Side-chain swaps in a minibinder against a peptidase A1 domain

The target was a peptidase A1 domain-containing protein from Pentapetalae, possibly just one domain of it.

Target sequence: MQARIKILASAKEQDVSDARIPLTSGVELGILNYIVTVEIGGRKMTVIVDTGSDLTWVQCQPCRSCYDQKEPLFNPSASPSYRTVSCNLSECQSLAFAIGNTGTCGENPLTCNYVISYGDGSYTNGDLAHDHLNLGKTPVENFVFGCGRNNKGLFGGASGLLGLGRSTLSLVSQTSAIFGGFFSYCLPSTETGASGC

Starting binder sequence: ERRLYFELPSEALKLFLDFLKENGFTVKFDEIILEFNGAKDIAIIEFVDGSKLFAIYRDDDGKMKIMDEDTKRIVELDEELWNLFFGRR

This is the structural model for those sequences.
């Protein structure tokens, strides 16, 4: 386990190369978590911020069993950059570190399947996939996420979950070449936005 | 090199400041940058001006604690404030 590293940032000037992603309360979606809107395959996905887990996932078409979400389900067929993760790729084998079990392999095609059970009894099951991610203005190529086909739990109207843990498949790990393997919260003291948060 | 910030709504700062006030802490805040590296056991909270440091952690009994690094005063966190930094389990 790694100790937290402190990094002091100037409040006087906004660095335009940084990514600054607004979070909002999930209360209007019926959840107690904070939520964030990202883009996957060019489509807006509003997902739950979760520092307690690693794999990012969204509910995808076609869906075997999905809860009602506010936004349309992610549609792989509408994203030219969408690719399934094959069972023989290292990302499939990295599932053991991200979710505590190995993936299973579909037969035709040989897609990497995942199952996550959360501590509150919620679960997601689907295919591991790549697509283009946008974190605000910052593009992330070949972002690995779960395309959830069978999902149940306390997710309210959110489209899925953003995993901010430390494993090889978390957002933080997948963006380490850009952001150094860290993220921070910024708590603004005013509502003006001029304070640099 | 480049930084990734998640900007919390002003309600989050109010929750944190209200907790600090109710537990006898007084700090001046204009803006807070919180460093978090996904560690399960501990976070260090430092305010932009360097005026205050807190450690947030689980003790050996699994209880959620905040410690003022200057005074070594320790107070138990509620689940709502813990979830601000570590998420639901």
């Amino acid at each position: 386990m790694q100790a937290r590293i402190k990094i002091l940032a100037s409040a006087k000037e906004q660095d335009v190369s940084d990514a600054r992603i607004p979070l909002t309360s999930g209360v209007e979606l019926g959840i107690l978590n904070y939520i964030v809107t990202v883009e996957i395959g060019g489509r807006k996905m509003t997902v739950i911020v979760d520092t307690g887990s690693d794999l990012t996932w969204v509910q995808c078409q076609p869906c075997r069993s999905c809860y009602d979400q506010k936004e349309p389900l992610f549609n792989p067929s509408a994203s030219p950059s969408y690719r399934t993760v094959s069972c023989n790729l290292s990302e499939c084998q990295s599932l053991a570190f991200a979710i505590g079990n190995t993936g299973t392999c579909g037969e035709n095609p040989l897609t990497c399947n995942y199952v996550i059970s959360y501590g509150d009894g919620s679960y997601t099951n689907g295919d591991l996939a790549h697509d283009h991610l946008n974190l605000g203005k910052t593009p992330v190529e070949n972002f690995v996420f779960g395309c959830g086909r069978n999902n149940k739990g306390l997710f309210g109207g959110a489209s899925g979950l953003l995993g901010l843990g430390r494993s090889t498949l978390s957002l933080v790990s997948q963006t380490s070449a850009i952001f150094g393997g860290f993220f921070s919260y910024c708590l603004p003291s005013t509502e003006t936005g001029a304070s640099g948060c | 090199e480049r930084r990734l910030y998640f900007e919390l709504p002003s309600e989050a700062l109010k929750l944190f400041l209200d907790f600090l006030k109710e537990n006898g802490f007084t700090v001046k805040f204009d803006e807070i940058i919180l460093e978090f590296n996904g560690a399960k056991d501990i976070a260090i909270i430092e305010f932009v001006d360097g005026s205050k440091l807190f450690a947030i952690y689980r003790d050996d009994d699994g209880k959620m604690k905040i410690m003022d690094e200057d005074t070594k005063r320790i107070v138990e966190l509620d689940e709502e404030l813990w979830n601000l930094f570590f998420g639901r389990r």

Every structure and every change in binding described here was predicted by computation, and none was measured.

Round 1. For L34M with F36M, the computed result was unaltered binding. Both positions, on the binder's second strand, kept their backbone hydrogen bonds and packing, 34 with target Y185 and 36 with target F183. The methionines reached a little further, to target L187 and Y185 respectively, without evident benefit. The starting binder remained the working design.

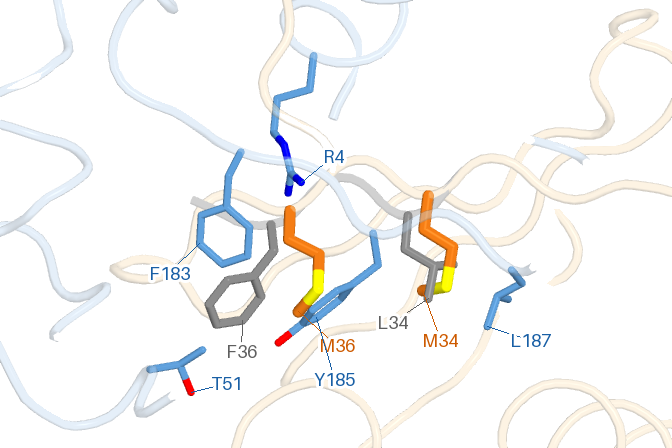
L34M and F36M are shown near target F183, Y185 and L187, with old side chains gray, new ones orange and target residues blue. In every panel, a dashed line is a polar contact in that particular model; the text counts only contacts that most of the models share.

Round 2. If R2I and R3E were made, binding was likely to be far poorer. Near the binder's N-terminus, R2 had hydrogen-bonded to target S17 and T138, while R3 lay against D18 and paired its backbone with A19. The variant could not be placed reliably on the target. A glutamate beside acidic D18 may have been repelled, but the loss of R2 could have mattered as much. Both swaps were dropped.

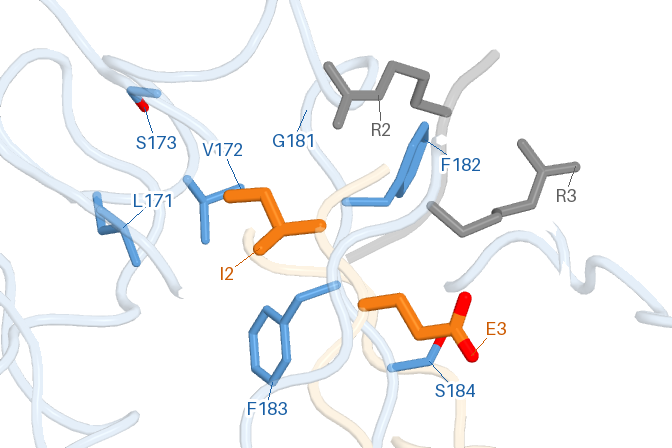
R2I and R3E are laid onto the earlier pose, with target L171, F182, F183 and S184 among the residues drawn.

Round 3. All told, the G38V and G87P variant was predicted to bind more strongly. Both loop glycines had only grazed the target. Now, in a shifted pose, V38 packed against target R166, V172 and F183, while P87 met Y34, V49 and T51 and formed backbone hydrogen bonds with T51. Replacing glycines plausibly added buried surface and stiffened the loops, though neither swap was tried alone. This became the working design.

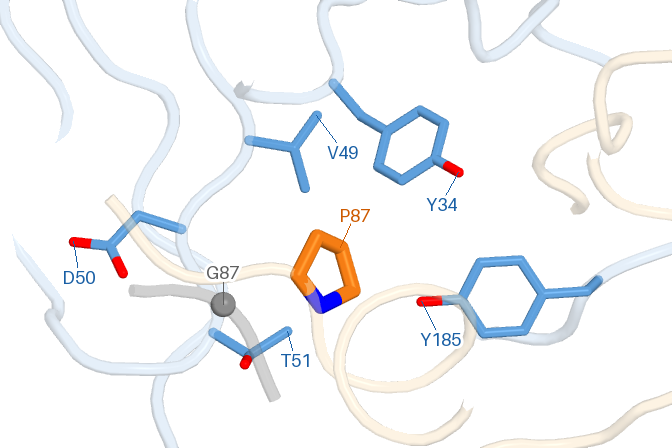
G87P is shown with target Y34, V49, D50 and T51.

Round 4. The computed result for R89F was tighter binding. The binder's C-terminal arginine had made a salt bridge to target D120 and a hydrogen bond to S122, while lying against I48, F155 and L161. Phenylalanine gave up those polar bonds, kept the packing and a backbone bond to D50, and added contact with Y118 and L154. This largely hydrophobic pocket apparently suited a ring better than a charge. The swap, made on its own, was kept.

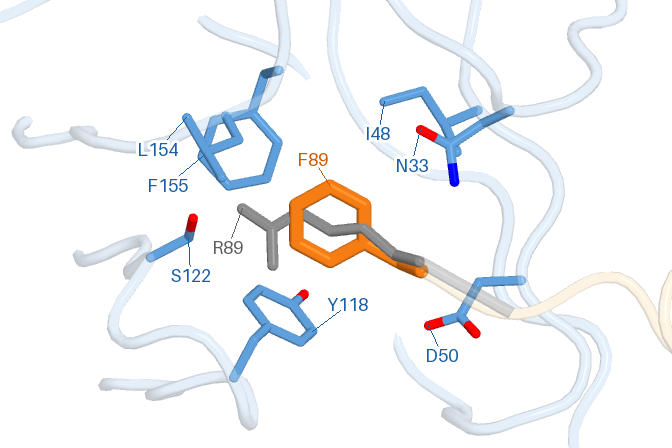
R89F is shown among target I48, D50, Y118, S122, L154 and F155.

Round 5. With A39G and K40R, binding was likely to be comparable. These binder loop positions only brushed target R166, before and after, so there was probably little to gain or lose. The working design stayed as it was.

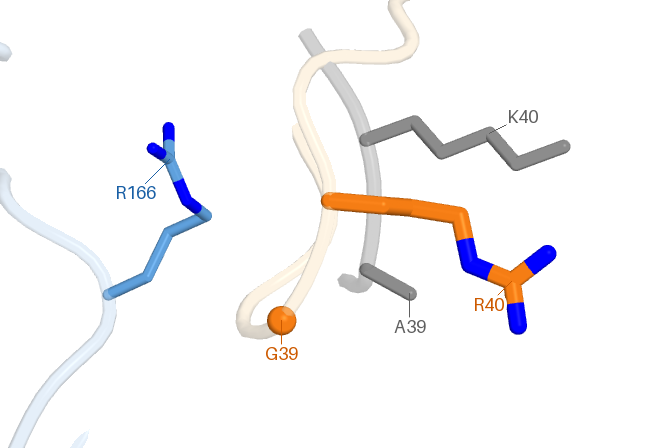
A39G and K40R are shown near target R166.

Round 6. Overall, the L4Y and E7K variant was modelled to bind more weakly. On the binder's first strand, L4 had nestled against target L135, F179 and F183, and E7 had lain beside R20 while pairing its backbone with I21 and L23. The pose shifted, Y4 found no lasting contact, and K7 was left with a backbone bond to target Y34. Tyrosine may have been too bulky and polar for the leucine's site, and lysine may have been unwelcome beside R20. Neither was retained.

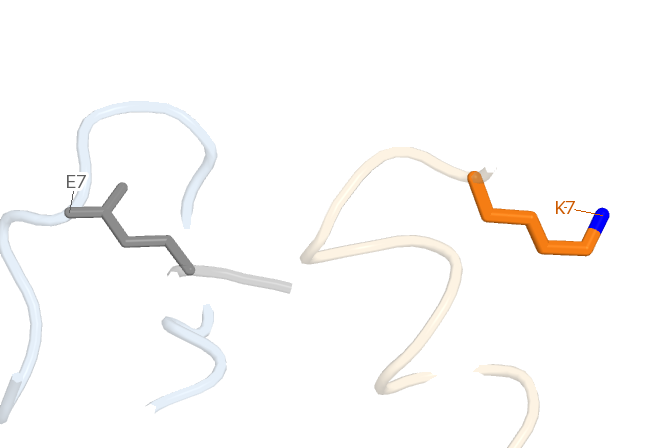
E7K is shown with the old binder laid onto the new pose and no target residue close enough to draw.

Round 7. For L8M, E31D and K40R together, the calculation gave unchanged binding. In the loop after the binder's first strand, M8 kept the leucine's contacts with target Y185 and C186 and also reached L23 and L187. However, D31 and R40 made no stable contact, and binder E7 lost packing on target R20, P22 and C186. Gains and losses may have cancelled, and the set was not adopted.

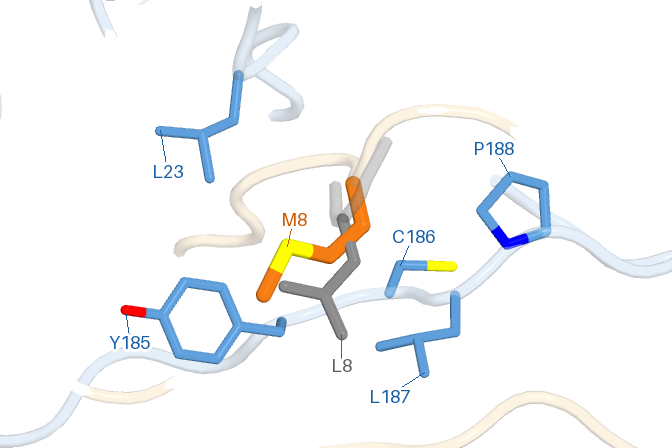
L8M is shown with target L23, Y185, C186 and L187.

Round 8. If D30E, E31R and E35D were made, similar binding was expected. Binder loop residue 30 stayed peripheral, R31 settled against target S195 and G196, and D35, on the second strand, touched target L8 and hydrogen-bonded to S184. Such exposed contacts may offer little advantage over contact with water. The working design was unchanged.

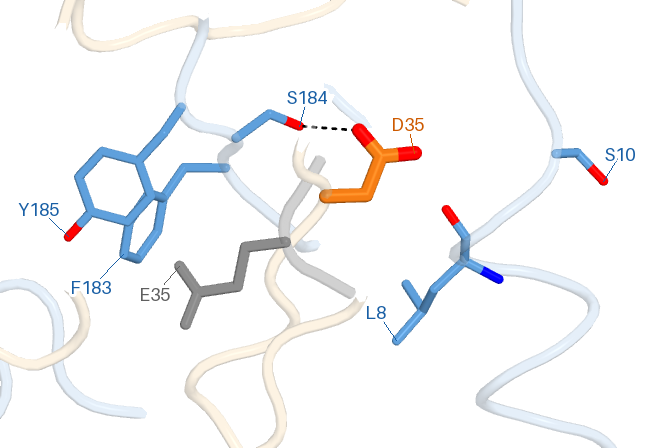
E35D is shown with target L8, F183, S184 and Y185.

Round 9. All told, the R3N and L84S variant was predicted to bind far more weakly. Binder N3 preserved the arginine's contacts with target D18 and A19 and added a hydrogen bond to the backbone of E13. On the binder's second helix, L84 had packed against target Y34, but serine lost that contact, and the pose shifted. Losing this hydrophobic support was a plausible cause, as was removing the positive charge beside D18. Both swaps were discarded.

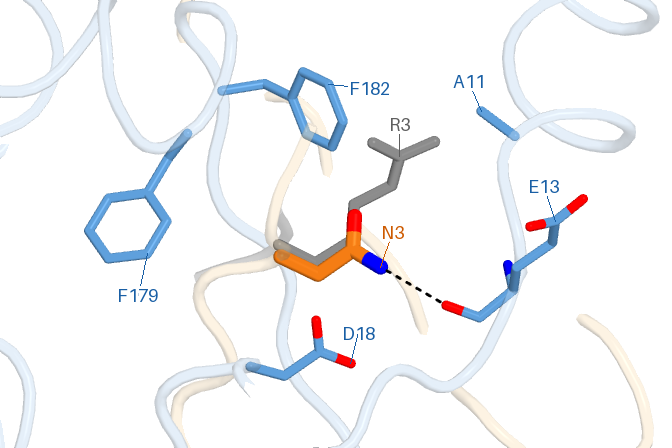
R3N is shown with target A11, E13, D18, F179 and F182.

Round 10. The computed result for E31D with L34V was tighter binding. Binder E31 had merely skimmed the target, whereas D31 hydrogen-bonded to both the side chain and backbone of target S189. Binder L34 had by now been resting on target S184, and V34 restored the backbone pairing and packing with Y185. Valine favors strands and may have helped seat this region, which could explain why D31 found a partner here but not in round 7. The pair entered the working design.

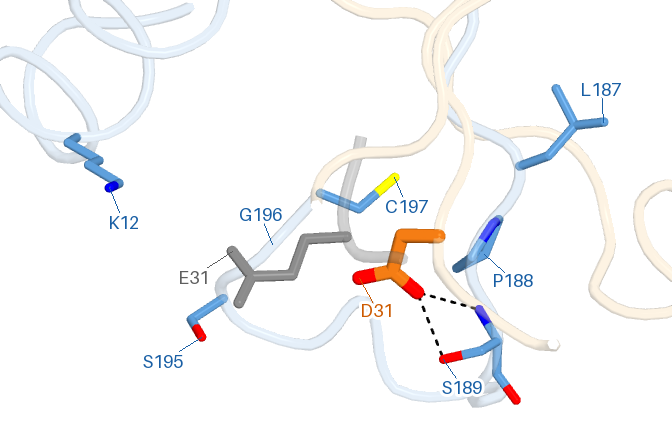
E31D is shown with target L187, P188, S189, G196 and C197.

Round 11. With Y5T, F36V and E46Y, binding was likely to be better. On the binder's first strand, T5 lost the tyrosine's packing on target D18, R20 and S184 but stayed paired with A19 and I21, and binder E7 gained a salt bridge to R20. V36 kept the phenylalanine's contacts with target F183 and Y185, while Y46, on the third strand, hardly met the target. The contacts did not clearly explain the gain, though threonine and valine, both branched near the backbone, may have steadied the strands. All three were carried forward.

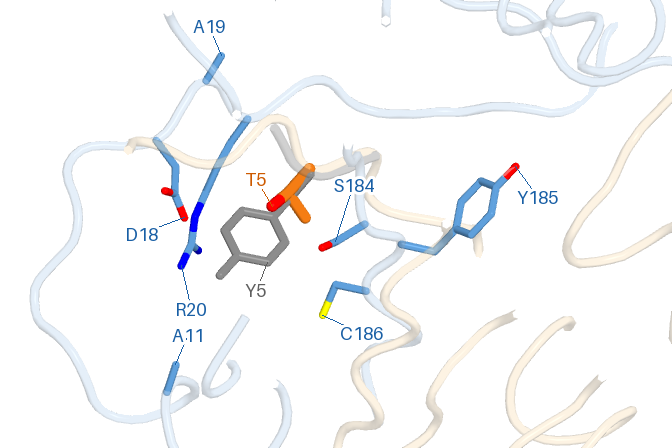
Y5T is shown with target D18, A19, R20 and S184.

Round 12. Overall, the F6N, V38A and F86L variant was modelled to bind far more weakly. Binder F6 had filled a hydrophobic site formed by target I21, L23, V36, L162, L164, F183 and Y185, while pairing its backbone with S184 and C186. The variant took a different pose, in which N6 lost all of this. A38 moved from target G165 and F183 to G181, and L86 lost the backbone bond to T51. Putting a small polar residue in the place of F6 seemed the likeliest cause, although it was not tested separately. The set was rejected.

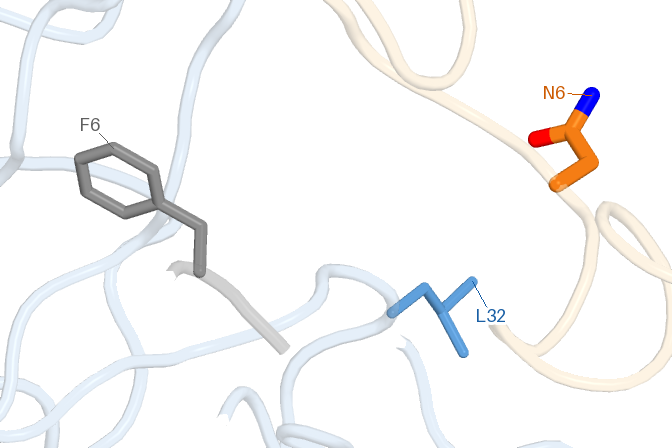
F6N is shown near target L32, with the old binder laid onto the new pose.

Round 13. For A55Y, predicted binding was essentially unaltered. Neither residue at this position on the binder's fourth strand made lasting contact with the target. The salt bridge from binder E7 to target R20 disappeared with no clear penalty, suggesting it was dispensable. Alanine stayed.

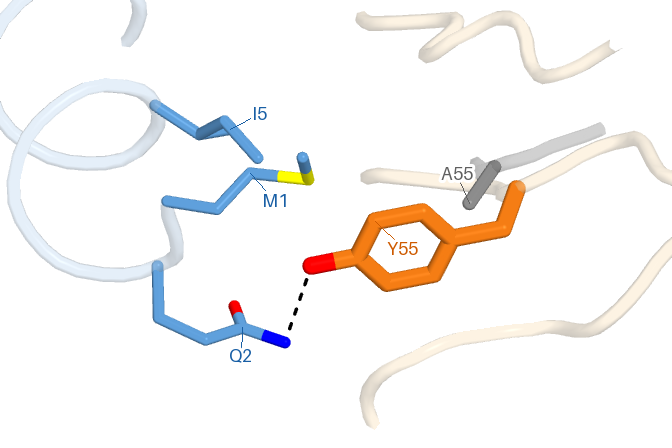
A55Y is shown with target M1, Q2 and I5.

Round 14. If T5I, L8M and E35Q were made, better binding was expected. Binder I5 kept the threonine's backbone pairing and added packing on target D18, R20 and C186. M8 made the same contacts as leucine, and Q35 packed against target F182. Binder R3 also gained a salt bridge to target D18, and binder D31 and I33 reached C197. Isoleucine plausibly combined a strand-friendly shape with more nonpolar surface, but the credit could not be divided. This became the working design.

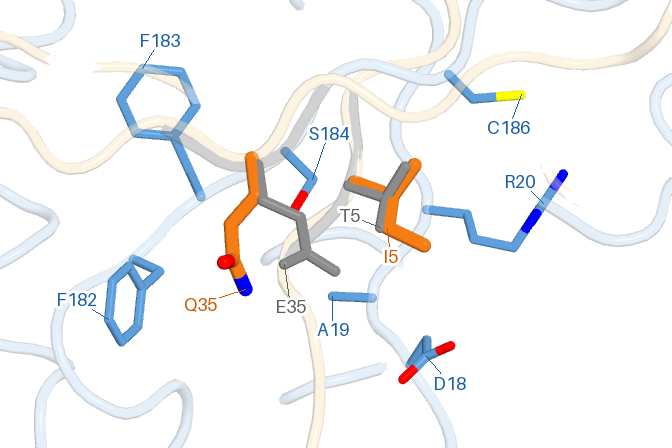
T5I and E35Q are shown with target D18, R20, F182 and C186.

Round 15. All told, the V36I variant was predicted to bind no differently. Isoleucine, on the binder's second strand, made the same backbone bond to target F183 and the same packing on F183 and Y185. Its extra carbon apparently had little to fill, and valine stayed.

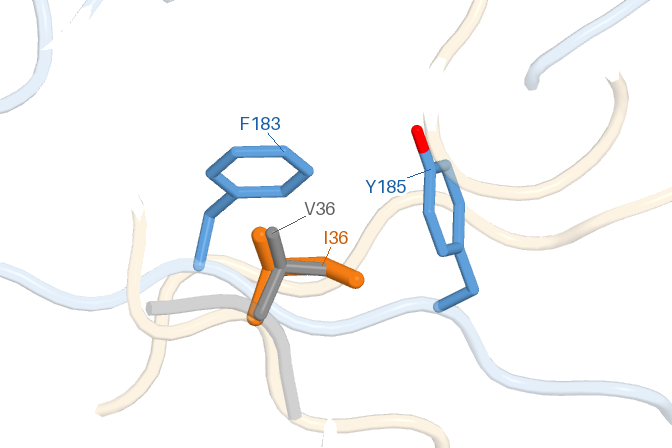
V36I is shown with target F183 and Y185.

The best design overall came from round 14 and carried Y5I, L8M, E31D, L34V, E35Q, F36V, G38V, E46Y, G87P and R89F relative to the start. It was predicted to bind far better than the starting binder, with a confidently modelled interface.

Final binder sequence: ERRLIFEMPSEALKLFLDFLKENGFTVKFDDIIVQVNVAKDIAIIYFVDGSKLFAIYRDDDGKMKIMDEDTKRIVELDEELWNLFFPRF

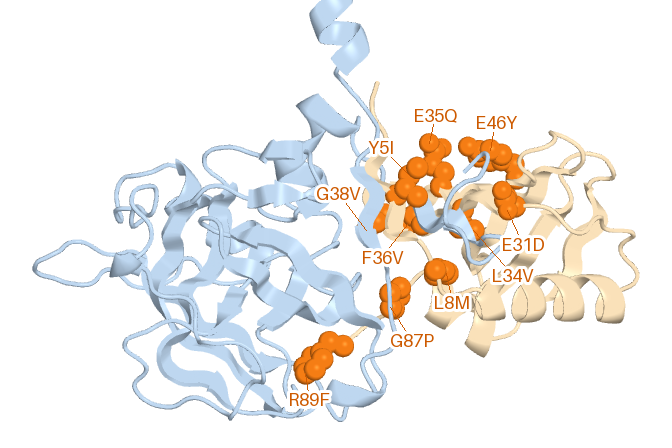
The final complex is shown with the target pale blue, the binder pale orange and side chains that differ from the start as orange spheres.

The predictions favored a binder that paired its strands with the target's backbone, using residues 3 to 8 along target A19 to L23 and S184 to C186, and residues 32 to 36 along F183 to L187. Hydrophobic anchors accompanied this pairing: leucine at binder position 4, phenylalanine at 6, and leucine or methionine at 8. Branched nonpolar residues suited binder positions 5, 34, 36 and 38, although 36 tolerated several shapes. At the binder's C-terminus, the models favored leucine at 84 against target Y34, proline at 87 beside T51 and, on the clearest single-swap evidence, phenylalanine at 89 in the pocket lined by Y118, L154 and F155.

Polar residues fitted around the edges, with binder R2 near target S17, R3 beside D18, E7 beside R20 and D31 at S189. The changes to avoid, each seen only alongside other swaps, were small polar residues at binder positions 6 and 84, tyrosine at 4, lysine at 7, and replacement of the arginines at 2 and 3. The swaps tried at peripheral binder positions 30, 39, 40 and 55 brought no predicted benefit.